Biochemist: The target is putative salivary odorant binding protein 1 from Culex quinquefasciatus.

Target sequence: MKFLAATLLIFTVSSQIFDASGADQKPYDKQHWERTNQLCSRLLRTPQEARDLISQKKFDDDANEAMHCVIRCTGIVSGTYDGERGTVMEMMEVQAQGKTGFAEYRSAAEDCYGGFGPEDYGDDWCKKSYLYFKCDWKAWVQHVKKVE

Starting binder: SKEKSKKLRELLEEILEEYREFLNEVEANGDDDDDDDIEEFLRYILKKLEDKGFSIDDLRKLI

All structures and outcomes here come from computation, not from measurement. What does Y19M do to the binder?

Structural biologist: Predicted affinity decreases. On helix 1, Y19 hydrogen-bonds to target T36 and lies against T36, L39 and V77. Methionine keeps target L39 and V77 and adds L43, but gives up T36 as the binder shifts. The lost hydrogen bonds may be the cost, and the starting design remains the incumbent.

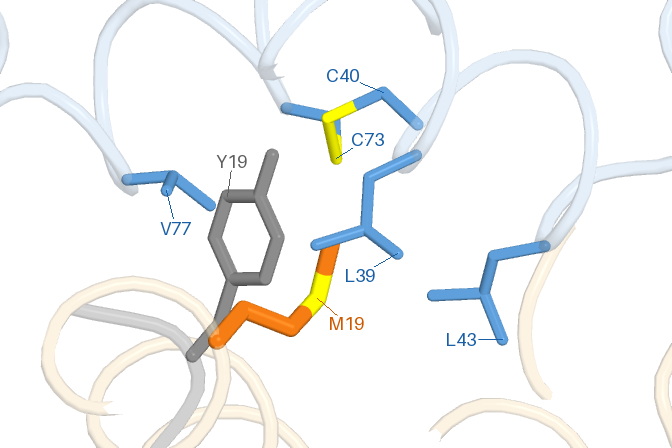
Y19M, with the old side chain gray, the new one orange, and target L39, L43 and V77 blue. Each close-up shows one of several predicted models, with close polar atoms joined by dashes; a bond that most other predictions lack is treated as absent in the text.

Biochemist: What about I38L?

Structural biologist: It is computed to be unfavorable. From helix 2, isoleucine touches target R35, Q38 and L39, whereas leucine misses R35. Moving the side chain's branch probably loosens the fit.

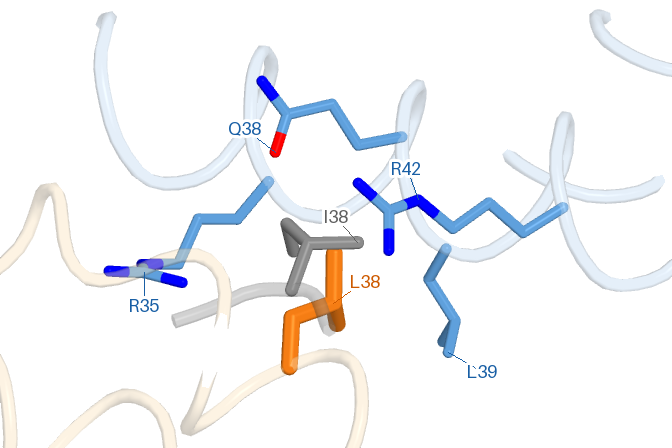
I38L beside target R35, Q38 and L39.

Biochemist: And L16V/Y19M/I56M?

Structural biologist: Predicted affinity increases greatly, making this the incumbent. Position 16 moves from target V77 to I76, M19 rests on target L39 and V77, and M56 on helix 3 meets target L43, which isoleucine only grazed. In the shifted pose, binder R20 hydrogen-bonds to the backbone of target I76 and V77. Those bonds also appear with Y19M alone, so the other changes seem to matter, though neither is isolated.

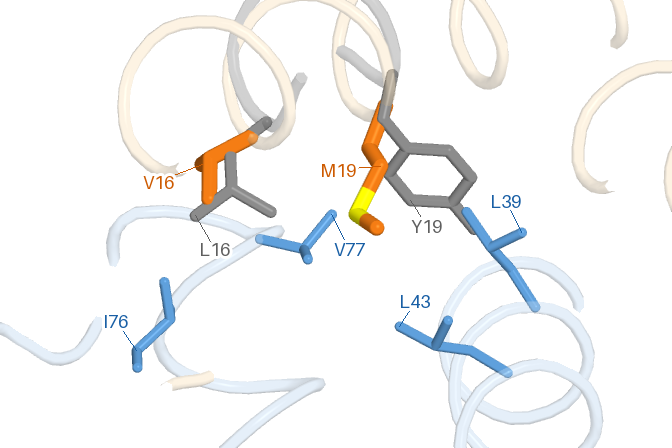
Y19M and L16V near target L39, L43, I76 and V77, with the old binder overlaid on the new pose.

Biochemist: How does D35E compare with that design?

Structural biologist: Predicted affinity is about the same, so aspartate stays. Either acid forms a salt bridge with target R42, suggesting that length matters little here.

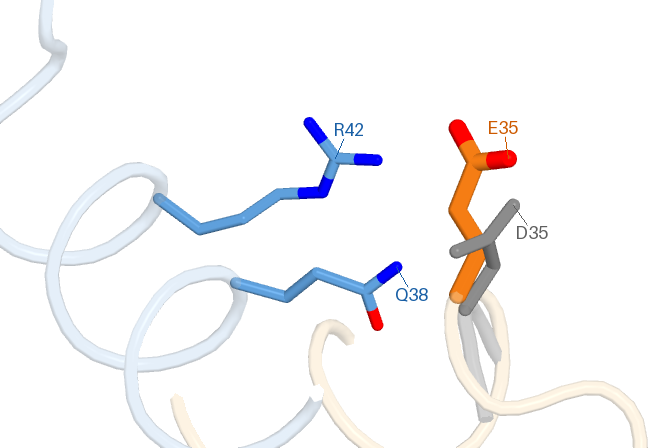
D35E beside target Q38 and R42.

Biochemist: What happens with D34N/E40Y/I63R?

Structural biologist: This step is expected to reduce affinity. Neutral N34 loses the salt bridge to target R35, while position 40 has no lasting contact either way. The terminal I63 touches target L43 and hydrogen-bonds through its backbone to target R72. Arginine instead lies on target W125, near the like charge of K128, and the pose shifts. Either lost anchor could contribute.

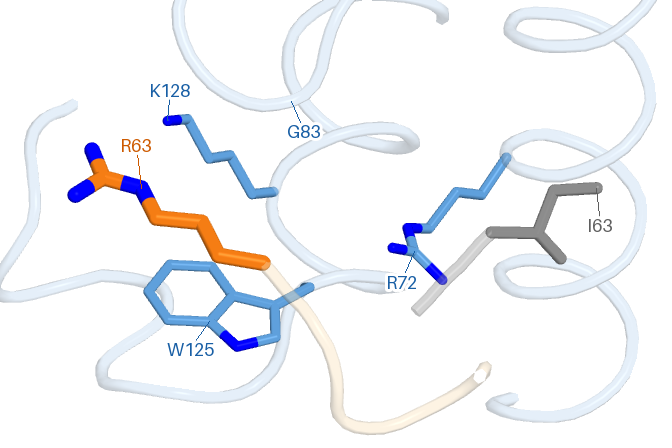
I63R with target R72, W125 and K128.

Biochemist: And E21L/E25P/R60I?

Structural biologist: Predicted affinity decreases sharply. Position 21 stays clear of the target. P25 reaches target H32, but proline tends to disrupt a helix. I60 touches target L43 and L44 yet lacks arginine's hydrogen bond to the L43 backbone. Helix strain and the missing bond are both plausible causes.

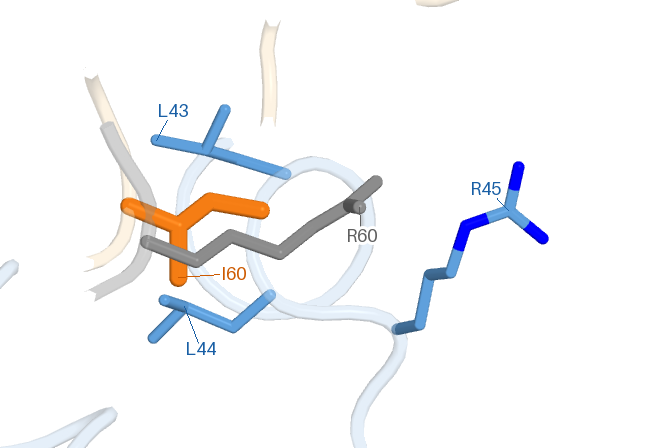
R60I beside target L43, L44 and R45.

Biochemist: How does L42M fare?

Structural biologist: The change is computed to be unfavorable. Binder L42 spans target L39, R42 and L43. Methionine lets go of L39, and in the shifted pose binder I63 leaves target L43. Branched leucine may fill this patch better.

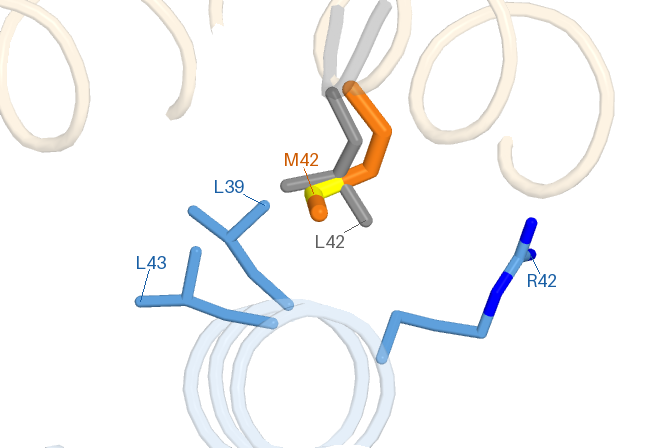
L42M among target L39, R42 and L43.

Biochemist: What of D34S/E39L/E40Y?

Structural biologist: It is expected to reduce affinity greatly, and no reliable bound arrangement emerges. The changes remove the acids that pair binder position 34 with target R35 and position 39 with target R42, while E40 has no stable contact to lose. Removing both salt bridges may be responsible.

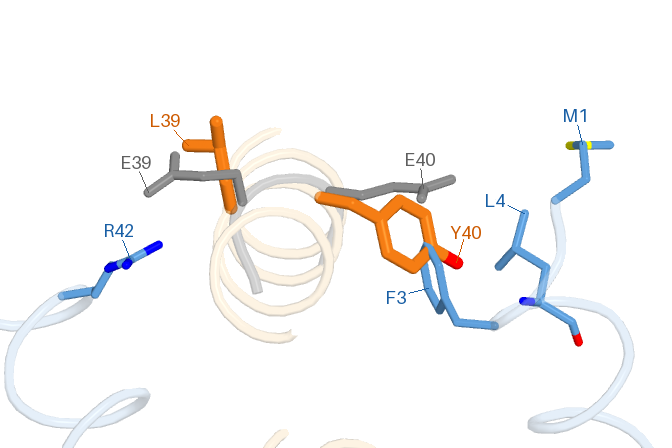
E40Y and E39L laid onto the earlier pose, near target M1, F3 and R42.

Biochemist: And L23Y/E25L/D35H?

Structural biologist: Predicted affinity decreases steeply, and the binder cannot be placed with confidence. In the incumbent, L23 nestles against target R35, T36 and L39, E25 skims target A6 and I10, and D35 pairs with target R42. Tyrosine might crowd its site, and histidine lacks the negative charge, but these effects cannot be separated.

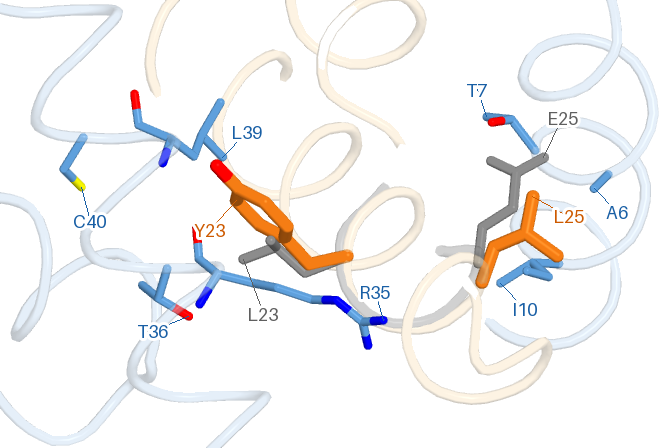
L23Y and E25L laid onto the earlier pose, near target I10, R35, T36 and L39.

Biochemist: What does E17Q do?

Structural biologist: It is computed to be neutral and is not kept. Neither side chain makes a persistent contact with the target.

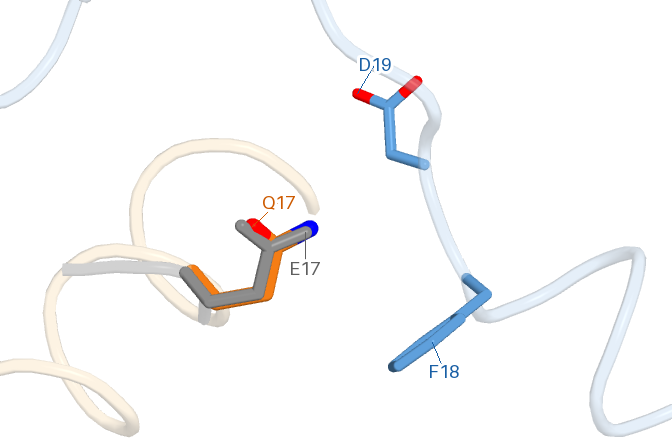
E17Q with target F18 and D19.

Biochemist: How about R20K/E25D/L42E?

Structural biologist: That is computed to be strongly unfavorable. K20 still touches target V77 but loses the backbone hydrogen bonds there and at I76, and D25 has no lasting contact. E42 gains a salt bridge to target R42, while binder D35 loses its own, and binder L59 and I63 leave target L43. A charge probably suits this greasy patch poorly, though the lysine could also be costly.

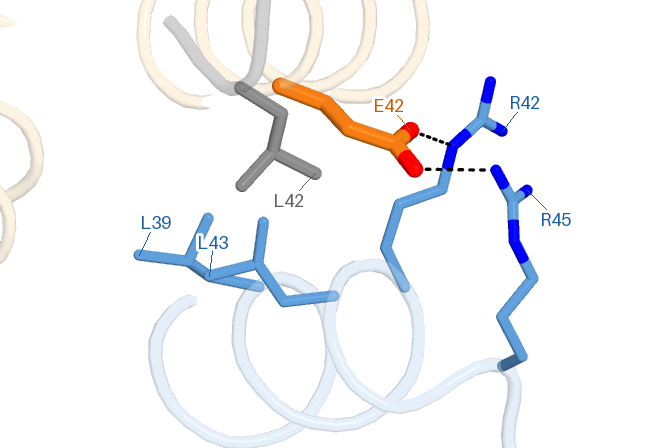
L42E beside target L39, R42 and L43.

Biochemist: And R60Y?

Structural biologist: Predicted affinity decreases greatly. R60 lies along target L44 and R45 and hydrogen-bonds to the L43 backbone, whereas tyrosine retains only L44. As with isoleucine here, that bond disappears, so it may be worth more than relieving the repulsion from target R45.

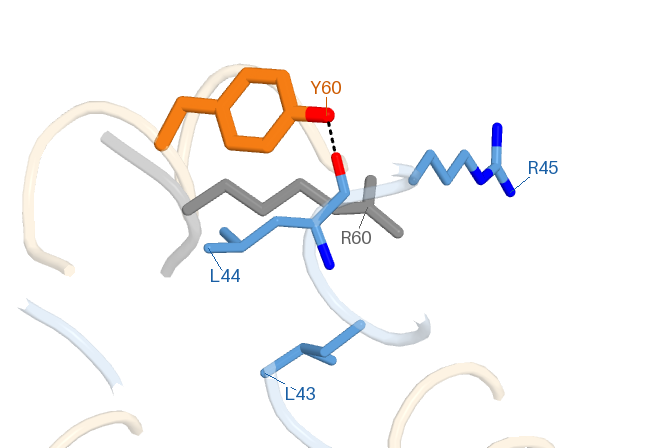
R60Y beside target L43, L44 and R45.

Biochemist: What comes of M19R/R20F/E40M?

Structural biologist: A large reduction in affinity is expected, with no dependable pose. R19 puts a charge where methionine meets hydrophobic target L39 and V77, and the F20 ring cannot donate arginine's hydrogen bonds. Either seems a likelier cause than replacing E40, which has no steady partner.

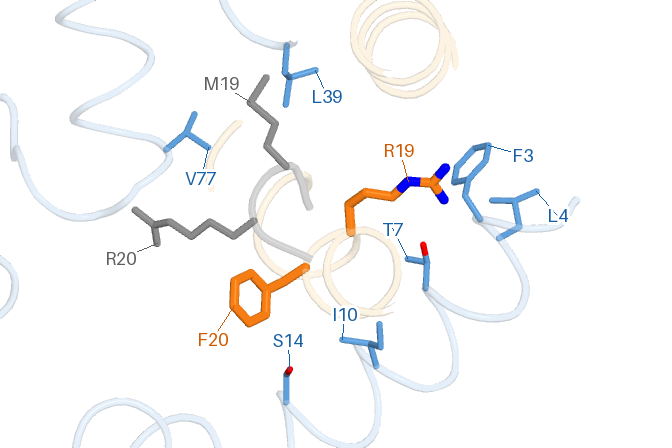
R20F and M19R laid onto the earlier pose, near target F3, L39 and V77.

Biochemist: And F22I?

Structural biologist: It is computed to be very unfavorable. F22 only brushes target L39, isoleucine makes no stable contact, and the pose shifts. The contacts do not explain so large an effect; perhaps the ring supports the binder's own fold.

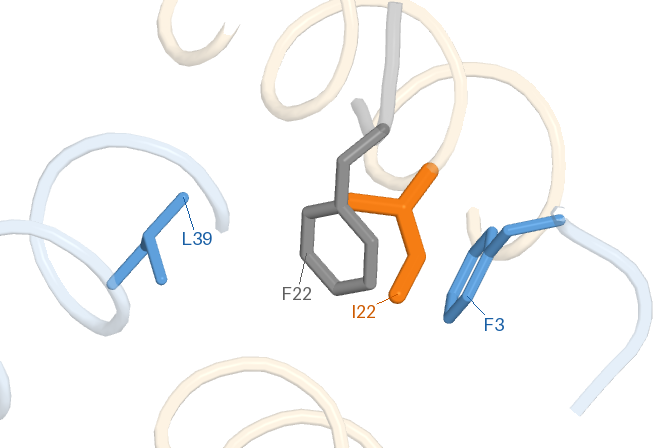
F22I near target F3 and L39.

Biochemist: What about E17W/M56I/R60Y?

Structural biologist: Predicted affinity decreases markedly. W17 gains target F18 and I56 still touches target L43. Y60 reaches target L44 and C69 but again lacks the backbone hydrogen bond. Given its effect alone, R60Y could account for the result.

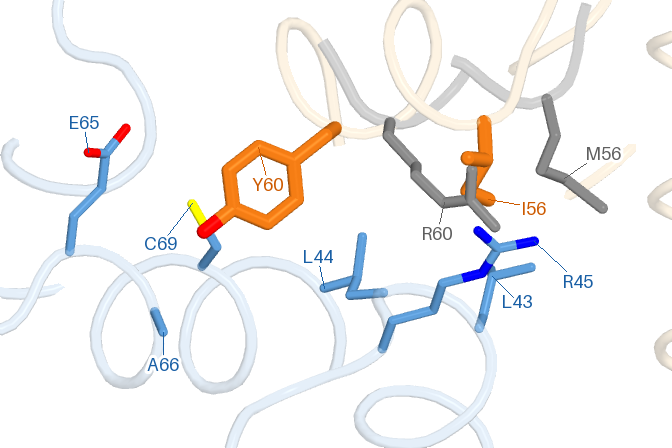
R60Y and M56I near target L43, L44 and C69.

Biochemist: How does D34F fare?

Structural biologist: It is expected to enhance affinity and joins the incumbent. The salt bridge to target R35 goes, but the ring lies against both R35 and Q38. Binder M19 also gains target L43, and binder E27 gains target H32. Arginine and glutamine have hydrocarbon stems, and covering them may more than repay the lost charge pair.

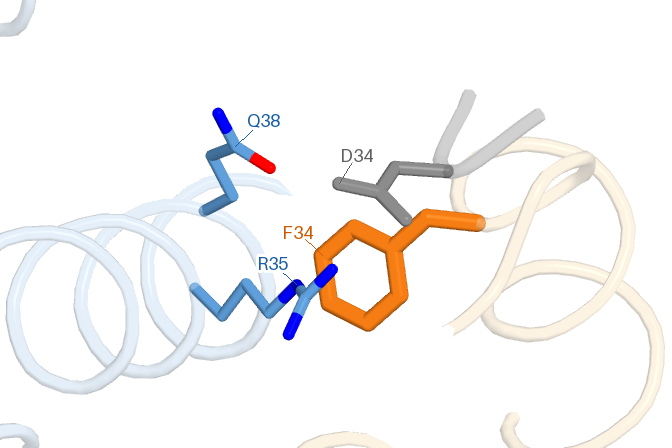
D34F beside target R35 and Q38.

Biochemist: What does D35E do in this background?

Structural biologist: Predicted affinity again holds about level, and D35 stays. Both acids reach target R42 for a salt bridge.

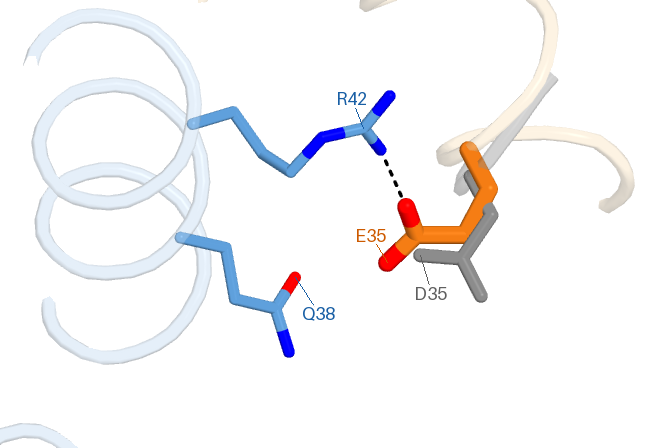
D35E with target Q38 and R42.

Biochemist: And E25D?

Structural biologist: No appreciable change in affinity is expected, so E25 remains. The shorter acid loses touch with target I10, suggesting that this contact contributes little.

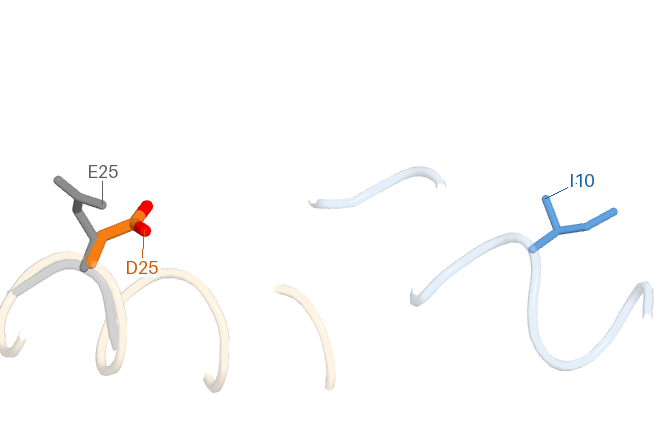
E25D near target I10.

Biochemist: What about N24D?

Structural biologist: The step is computed to be neutral and is not carried forward. Amide and acid alike only graze target H32.

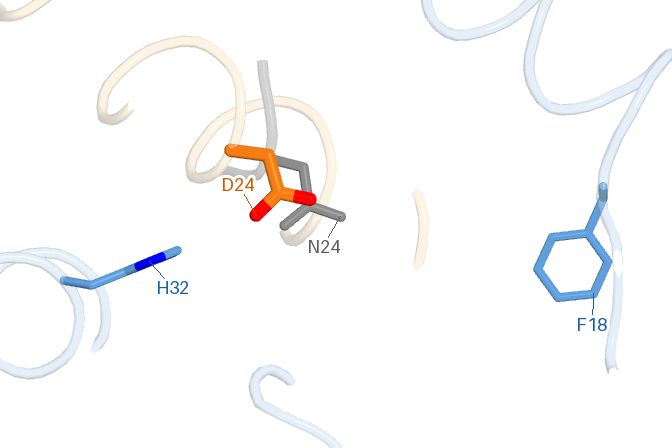
N24D near target F18 and H32.

Biochemist: Which design comes out best overall?

Structural biologist: The one carrying L16V/Y19M/D34F/I56M, which has a confidently modelled interface and far higher predicted affinity than the start.

Final binder: SKEKSKKLRELLEEIVEEMREFLNEVEANGDDDFDDDIEEFLRYILKKLEDKGFSMDDLRKLI

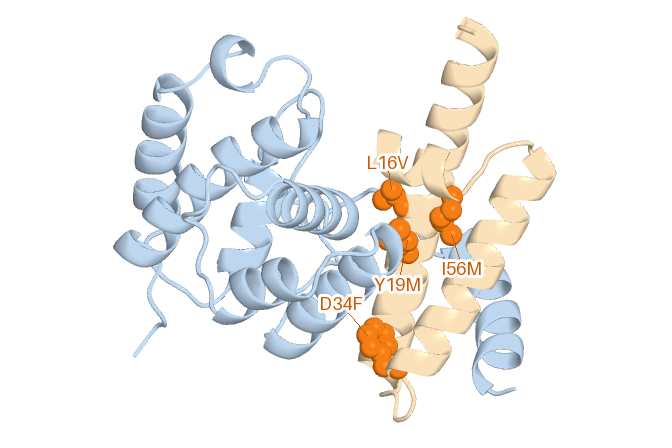
The final complex, with the target pale blue, the binder pale orange and the changed side chains as orange spheres.

Biochemist: So what does this target want from a binder?

Structural biologist: The predictions favor hydrophobic cover over target L39, L43, I76 and V77, supplied by binder V16, M19, L23, I38, L42, M56 and I63. Shape counts: isoleucine is preferred to leucine at 38, leucine to methionine at 42, and phenylalanine to isoleucine at 22. M19 is favored in company with V16 and M56, but not alone.

Around that patch, they favor arginines at binder positions 20 and 60 to hydrogen-bond to the target backbone, an acid of either length at 35 for target R42, and phenylalanine at 34 against target R35 and Q38. Binder positions 17, 24 and 25 tolerate conservative changes. The predictions argue against replacing R60 and, less directly because the changes come in groups, against charges at 19 or 42, proline in helix 1, and removing the acids at 34 and 39 together.